# Reading a Nanobody Interface, One Mutation at a Time

The target is an SRPBCC domain-containing protein from a Myxococcales bacterium, and its sequence here may be one domain of a longer chain.

Target sequence: MEFAASTTISAHPDKVWEVLTDTERYPEWDPYCEKIEGQVALGNKIKAFSRLAPGRGFKVKVVELDSARRMTWRGGAPLGLFRGVRTFTLEHTADGTTAFTLREVFSGPMLKLVAKSLPDMSEAFEAFAAGLKQRCEGAA

The binder is a nanobody, a single antibody domain that reaches its target mainly through three loops, CDR1 to CDR3. Residues are numbered sequentially along each chain.

Starting binder: DVQLVESGGGLVQPGGSLRLSCAASESGFITFLEAWYRQGPGEQRELVAVISILGDTKYADSVKGRFTISRDNAKNMVYLLMSNLRPEDTAVYYCNRSDDTPWGQGTQVTVSS

Predicted structure:
Amino acid sequence: MEFAASTTISAHPDKVWEVLTDTERYPEWDPYCEKIEGQVALGNKIKAFSRLAPGRGFKVKVVELDSARRMTWRGGAPLGLFRGVRTFTLEHTADGTTAFTLREVFSGPMLKLVAKSLPDMSEAFEAFAAGLKQRCEGAA
Amino acid sequence: DVQLVESGGGLVQPGGSLRLSCAASESGFITFLEAWYRQGPGEQRELVAVISILGDTKYADSVKGRFTISRDNAKNMVYLLMSNLRPEDTAVYYCNRSDDTPWGQGTQVTVSS
């Protein structure tokens, strides 16, 4: 099971990366983010609170952090019963913009049970991409 | 982090019943899955029963029809009702709900003739 959104951002990947790794400011531009507790660093655990699941935090671990190129968050249940892997990918384009992709893949033997409770995240992912674009392209 | 405390284990004869409880230190923190696991002597930890946030359940084949997982969201509790216990059910039982949550001490269940 996969959700994805992509957009082209008129900003250098370094700028996009600064916004993506500043988890304290996510609620200012991602309309589905209530807050994120913790800081992005390789191996760190962070807790993401989404408006799709009000008042409930989901713990994820930062398992990949390649500056200005790629970041990966992984969460799930023990023993691989359920896993969510969220990847943020930046590619510097020939015209000086950034191709941004957000993708999440859900897997594991209990996916069918979990899938009944998963919201359709397509709107939230499109809103994330649009919000990131607006934030990075803004004068401030 | 959330701390998980299992209780309700003990020594029972074959055919007996026990009810295990799982308390979590943090209220209002609910994941998509909550589950019971067990680890027998010299064995790897294995899944016993799963309950989703919507209340759907799945069981290991070895316990189907004998064990029932349930939850009480108001008390932030998960339970495992075990009936018709067999010697092969002897294990330390653990609850867990997240890959990054430390395992608790577990609760010992011993089924002995």

The site on the target mixes charge and grease. Lys45, Lys47 and Lys59 lie on strands, and Lys116 on a helix. Near them are nonpolar residues: Phe58, Ala77 to Phe82, Met110, Leu113 and Val114. In the starting model, the binder's Asp1, Glu26 and Asp56 form salt bridges with target Lys59, Lys47 and Lys116, while its Phe32, Leu33 and Val50 cover nonpolar surface.

Every structure and every binding effect below is computed, and only experiments could confirm them. Each design mutates the current template. A design predicted to bind better becomes the next template; otherwise its mutations are dropped.

## G28R and F32H

Problem: Both positions are in CDR1. Do G28R and F32H together strengthen or weaken the predicted complex with the target?

Solution: Neither; predicted binding is about the same, and the template stays. Gly28 only grazes target Gly55 and Arg56, and Arg28 finds no steady partner. His32 keeps most of the contacts of Phe32 and adds a hydrogen bond to Ser117. Histidine is also aromatic, which may be why it fits here.

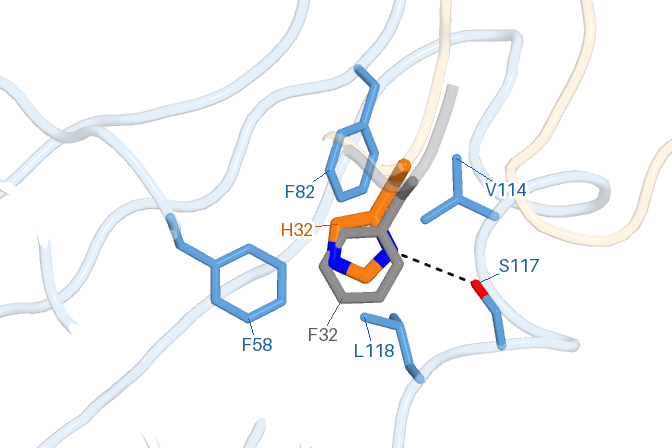
Close-up of F32H, with the old side chain in gray, the new one in orange and target residues Phe58, Phe82, Val114, Ser117 and Leu118 in blue. These views use one predicted model apiece and draw its polar contacts as dashes; only those that persist from model to model count as bonds in the text.

## E26I and G28V

Problem: True or false: with E26I and G28V, both in CDR1, the binder is predicted to bind the target less well than the template.

Solution: False; it is predicted to bind about as well, so the template is unchanged. Glu26 has a salt bridge with target Lys47, and uncharged Ile26 loses it. Val28 makes only slight contact with Lys47 and Gly57. The lost salt bridge apparently contributes little to the prediction.

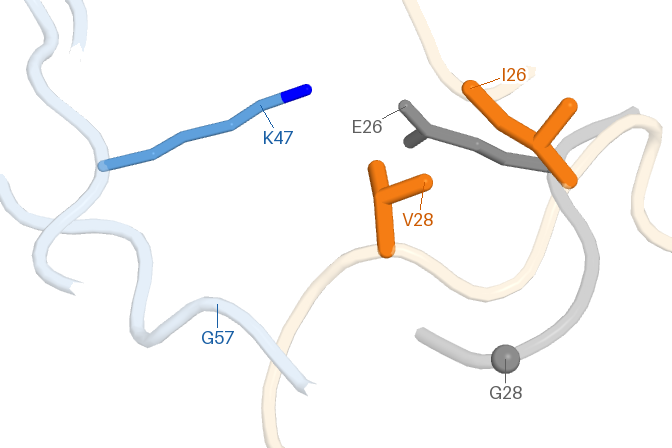
Close-up of E26I and G28V, the old binder laid onto the new pose, with target residues Lys47 and Gly57.

## S52Y and D56R

Problem: What happens to predicted affinity for the target when S52Y and D56R are introduced into CDR2?

Solution: Predicted affinity falls sharply, and the template stays. Ser52 rests against target Leu113; Asp56 does too, and pairs with Lys116. The model of the new complex is too uncertain to read contacts from. One likely factor is that Arg56 puts positive charge where Asp56 met a lysine, but the two mutations are not separated.

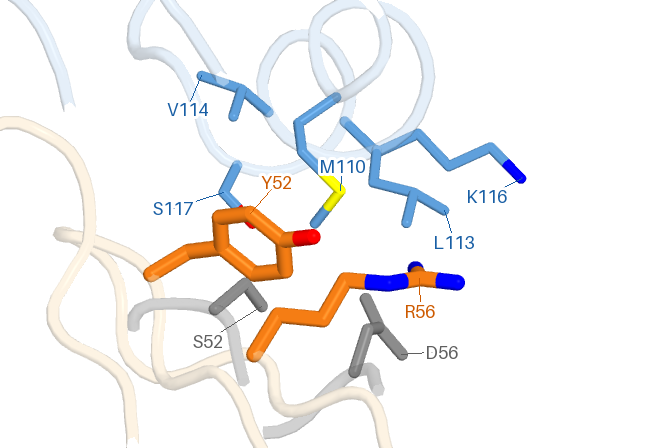
Close-up of S52Y and D56R, with target residues Met110, Leu113, Val114, Lys116 and Ser117.

## S98N and D100N

Problem: Do S98N and D100N, both in CDR3, strengthen or weaken the predicted complex?

Solution: They strengthen it, and this design becomes the template. Ser98 makes only slight contacts, whereas the Asn98 side chain hydrogen-bonds to the backbone of target Lys59. Residue 100 keeps its own backbone hydrogen bond to Lys45 and gains one to Lys59, while its new side chain bonds to the backbone of Lys59 and Arg74. Asparagine's polar amide probably suits this exposed backbone. The pair shares the credit.

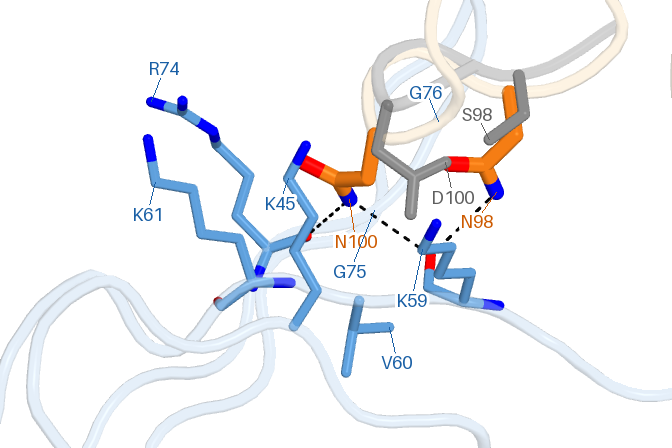
Close-up of S98N and D100N, with target residues Lys45, Lys59, Val60, Lys61, Arg74, Gly75 and Gly76.

## F29Y and D99M

Problem: True or false: with F29Y in CDR1 and D99M in CDR3, the binder is predicted to bind the target less well than the new template.

Solution: False; predicted binding is about equal, and the template stays. Tyr29 gains a hydrogen bond to target Glu37 and touches Lys47 and Phe49 as well as Gly57. Met99 keeps the backbone hydrogen bond to Gly76 and reaches Arg74, but leaves Pro78. These added contacts do not explain the flat result.

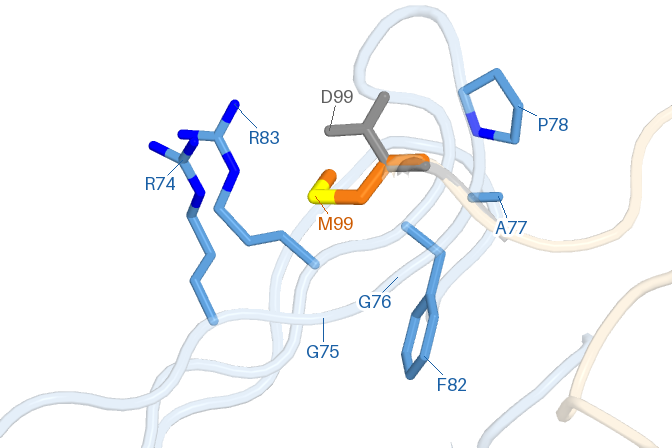
Close-up of D99M, with target residues Arg74, Gly75, Gly76, Ala77, Pro78, Phe82 and Arg83.

## D99E

Problem: What happens to predicted affinity for the target when D99E is introduced into CDR3?

Solution: Predicted affinity rises, and Glu99 joins the template. Asp99 touches target Ala77 and Pro78. Glu99 gives those up for salt bridges with Arg74 and Arg83, while the backbone hydrogen bond to Gly76 remains. Both residues are negative, so the longer side chain of glutamate is the likely advantage.

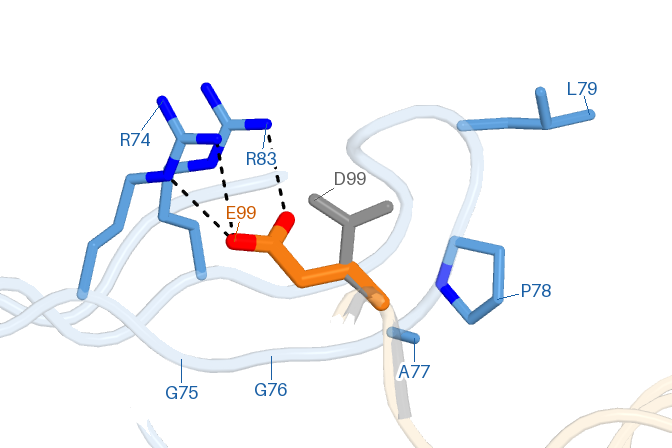
Close-up of D99E, with target residues Arg74, Gly75, Gly76, Ala77, Pro78, Leu79 and Arg83.

## I30Y and I53L

Problem: Do I30Y in CDR1 and I53L in CDR2 strengthen or weaken the predicted complex?

Solution: Neither; the computed ranking hardly moves, and the template stays. Ile30 sits against target Arg56 and Phe58, and Tyr30 keeps only Arg56. Leu53 settles on Ser117, which Ile53 just grazes. A small loss and a small gain may cancel.

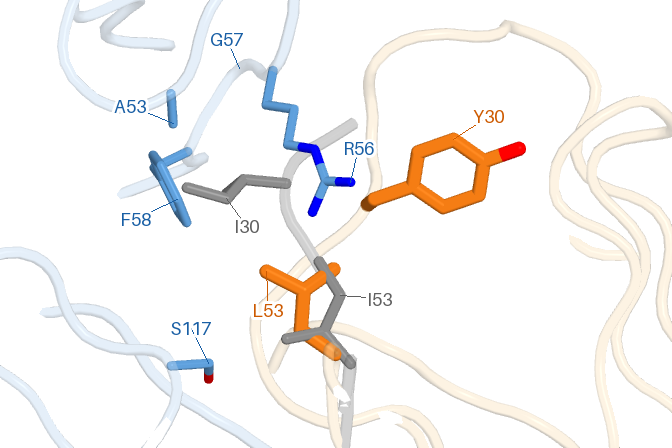
Close-up of I30Y and I53L, with target residues Ala53, Arg56, Gly57, Phe58 and Ser117.

## G28N and I53L

Problem: True or false: with G28N in CDR1 and I53L in CDR2, the binder is predicted to bind less well than the template.

Solution: False; it is predicted to bind about as well, and neither mutation is kept. Residue 28 moves from slight contacts to a backbone-to-backbone hydrogen bond with target Gly57, and Leu53 again rests on Ser117. Elsewhere, binder Lys58 loses its contact with Leu113.

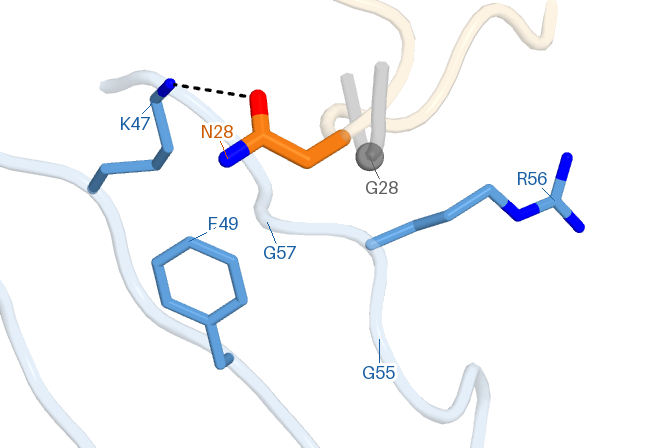
Close-up of G28N, with target residues Lys47, Phe49, Gly55, Arg56 and Gly57.

## N98P and E99N

Problem: What happens to predicted affinity when N98P and E99N are introduced into CDR3?

Solution: Predicted affinity falls sharply, and the template stays. Asn98 hydrogen-bonds to the backbone of target Lys59, and Glu99 pairs with Arg74 and Arg83. Proline lacks the amide side chain and Asn99 lacks the charge, which probably costs both interactions. The new complex is not modelled reliably enough to check, or to divide the blame.

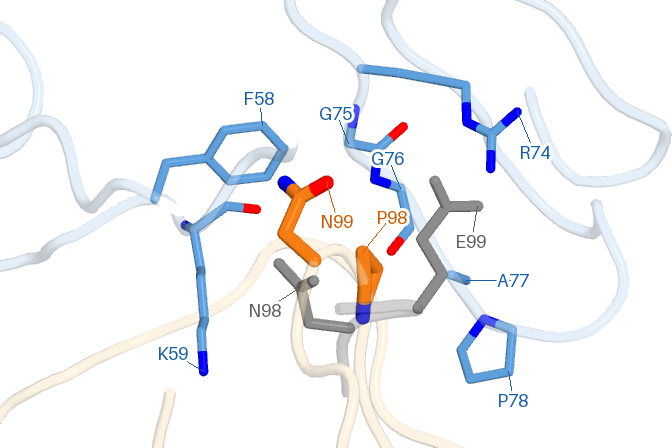
Close-up of N98P and E99N, the variant laid onto the earlier design's pose, with target residues Phe58, Lys59, Arg74, Gly75, Gly76, Ala77 and Pro78.

## V50K and S52L

Problem: Do V50K and S52L, both in CDR2, strengthen or weaken the predicted complex?

Solution: They weaken it severely, so the template stays. Val50 packs against target Met110, and Ser52 against Leu113. A charged lysine is a poor match for that nonpolar surface, a plausible reason for the drop. The new pose is too uncertain to show contacts, and the role of Leu52 remains open.

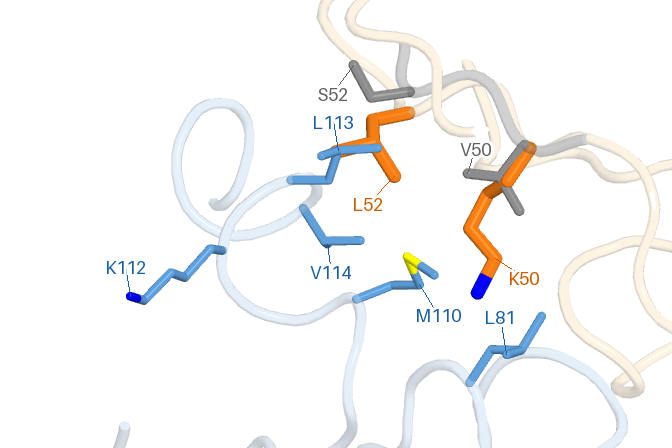
Close-up of V50K and S52L, the variant laid onto the earlier design's pose, with target residues Leu81, Met110, Lys112, Leu113 and Val114.

## D56W and P102Y

Problem: True or false: with D56W in CDR2 and P102Y in CDR3, the binder is predicted to bind less well than the template.

Solution: True; it is predicted to bind far less well, and the template stays. Asp56 has a salt bridge with target Lys116, which uncharged tryptophan cannot form. Pro102 only brushes Lys59. Losing the charge pair is a reasonable suspect, but no dependable pose exists and P102Y is never tested alone.

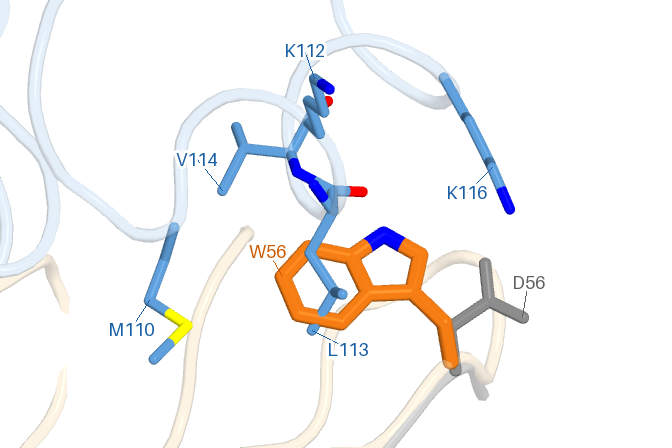
Close-up of D56W, the variant laid onto the earlier design's pose, with target residues Met110, Lys112, Leu113, Val114 and Lys116.

## S52N

Problem: What happens to predicted affinity when S52N is introduced into CDR2?

Solution: Predicted affinity holds steady, and Ser52 stays in the template. Asn52 still packs on target Leu113 and adds a side-chain hydrogen bond to its backbone, while binder Lys58 loses contact with the same leucine. The gain and the loss may offset each other.

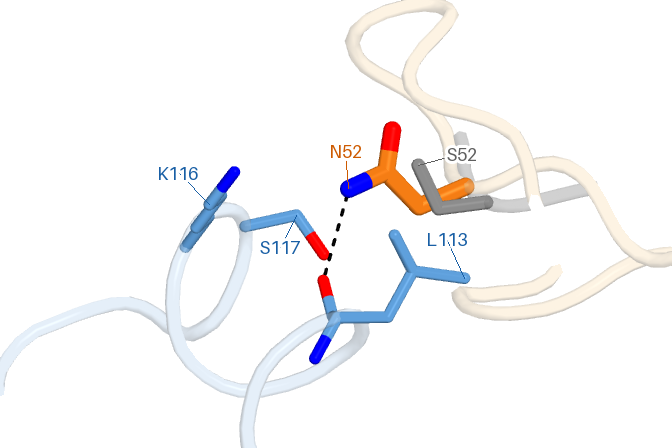
Close-up of S52N, with target residues Leu113, Lys116 and Ser117.

## G28N

Problem: Does G28N, now on its own in CDR1, strengthen or weaken the predicted complex?

Solution: Neither; predicted binding is about the same, and Gly28 stays. Asn28 again forms the backbone-to-backbone hydrogen bond with target Gly57, in place of slight contacts. The model shows no firm partner for its side chain, which may be why little changes.

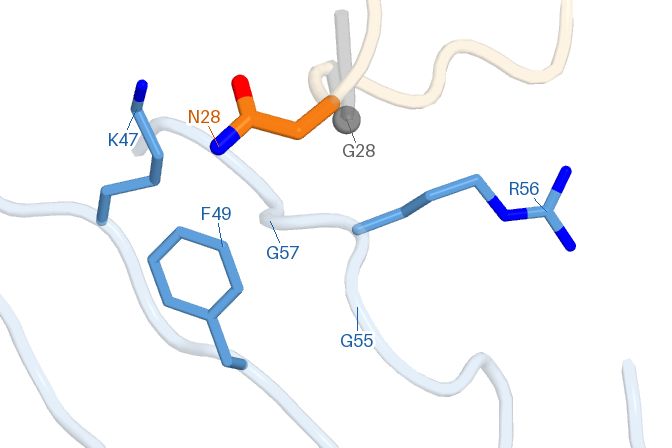
Close-up of G28N alone, with target residues Lys47, Phe49, Gly55, Arg56 and Gly57.

## L33I and E99D

Problem: True or false: with L33I in CDR1 and E99D in CDR3, the binder is predicted to bind less well than the template.

Solution: True; predicted binding is worse, and the template stays. Asp99 returns to target Ala77 and Pro78 and loses the salt bridges with Arg74 and Arg83. Ile33 keeps Met110 but trades Val114 for Ala77. The shorter acid probably matters, since D99E alone helped, but the share due to L33I is unknown.

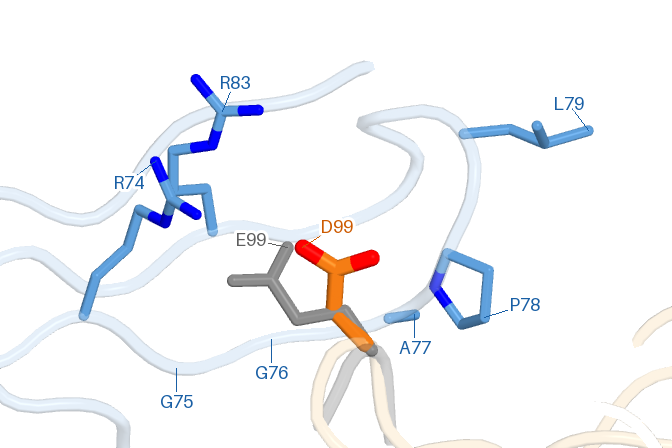
Close-up of E99D, with target residues Arg74, Gly75, Gly76, Ala77, Pro78, Leu79 and Arg83.

## F29Y and L54T

Problem: What happens to predicted affinity when F29Y in CDR1 and L54T in CDR2 are introduced?

Solution: Predicted affinity holds steady, and the template stays. Tyr29, like Phe29, makes only slight contacts. Thr54 loses target Lys116 and just grazes Ser117, and the salt bridge from binder Glu26 to Lys47 disappears. The contacts alone would suggest a loss, so they do not explain this result.

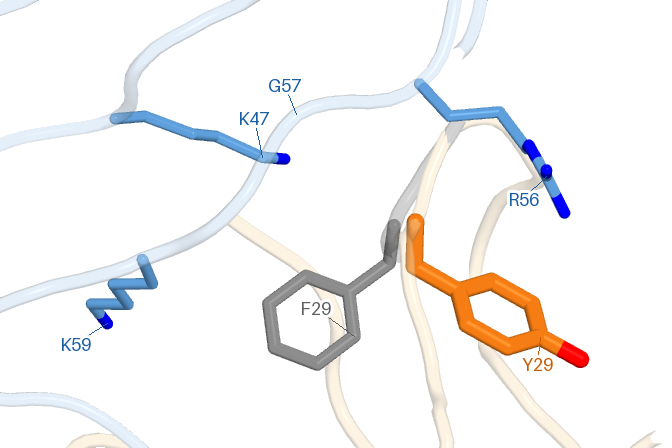
Close-up of F29Y, with target residues Lys47, Arg56, Gly57 and Lys59.

## G28N and F29D

Problem: Do G28N and F29D, neighbors in CDR1, strengthen or weaken the predicted complex?

Solution: They strengthen it, and both enter the template. Asp29 forms a salt bridge with target Lys47, where Phe29 had only slight contacts. Asn28 now hydrogen-bonds to Lys47 and packs on Phe49, besides its backbone bond to Gly57. Some bonds vanish: Glu26 to Lys47, and those from the side chains of Asn98 and Asn100 to the Lys59 backbone. Since G28N alone changed little, the gain seems to need F29D, probably through its negative charge beside a lysine. F29D alone is untested.

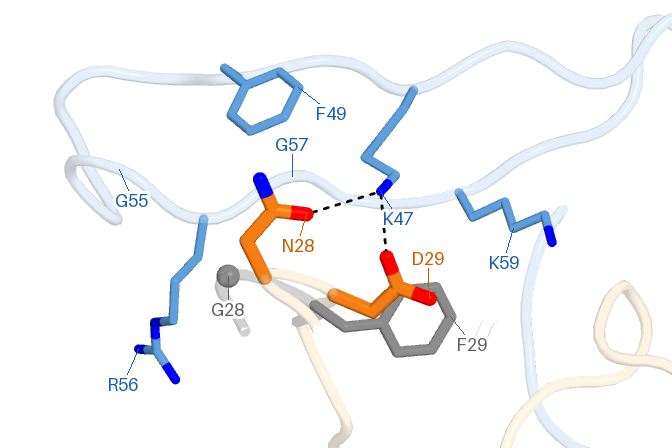
Close-up of G28N and F29D, with target residues Lys47, Phe49, Gly55, Arg56, Gly57 and Lys59.

## The final design

This last template is the best design overall, predicted to bind far better than the start. It carries G28N, F29D, S98N, D99E and D100N.

Final binder: DVQLVESGGGLVQPGGSLRLSCAASESNDITFLEAWYRQGPGEQRELVAVISILGDTKYADSVKGRFTISRDNAKNMVYLLMSNLRPEDTAVYYCNRNENTPWGQGTQVTVSS

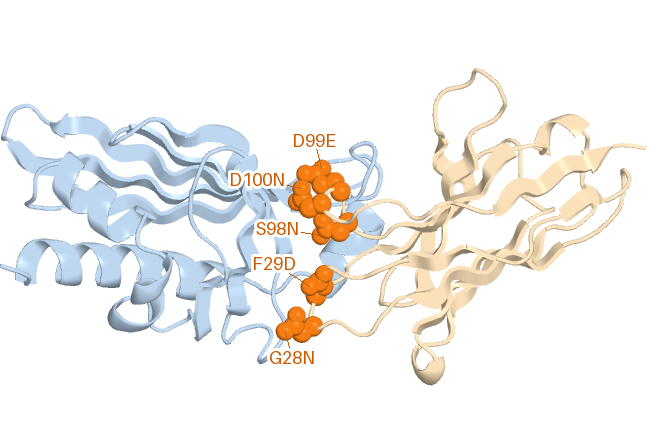
The whole final complex, with the target in pale blue, the binder in pale orange and the side chains that differ from the start as orange spheres.

## What this target wants from a binder

The predictions favor negative charge placed against the target's basic residues. Position 99 wants glutamate, facing Arg74; aspartate and methionine do not match it. Position 29 favors aspartate near Lys47, at least beside Asn28. Position 56 seems to want its aspartate for Lys116, though both replacements were tested with a partner mutation.

Positions 98 and 100 favor asparagine as a pair, near the target's Lys45, Lys59 and Arg74. Nonpolar side chains suit positions 33 and 50, which cover Met110 and its surroundings. Position 52 accepts small polar residues against Leu113; tyrosine and leucine appear only in designs that fared far worse.

Other positions look forgiving. Changes at 26, 30, 53 and 54 left the prediction about level, as did histidine at 32, though most of these were tested in pairs.

What the predictions advise against is positive charge at 50 or 56, and giving up the acid at 99 together with the asparagine at 98. A new contact is no guarantee either: several designs gained one and were predicted to bind no better.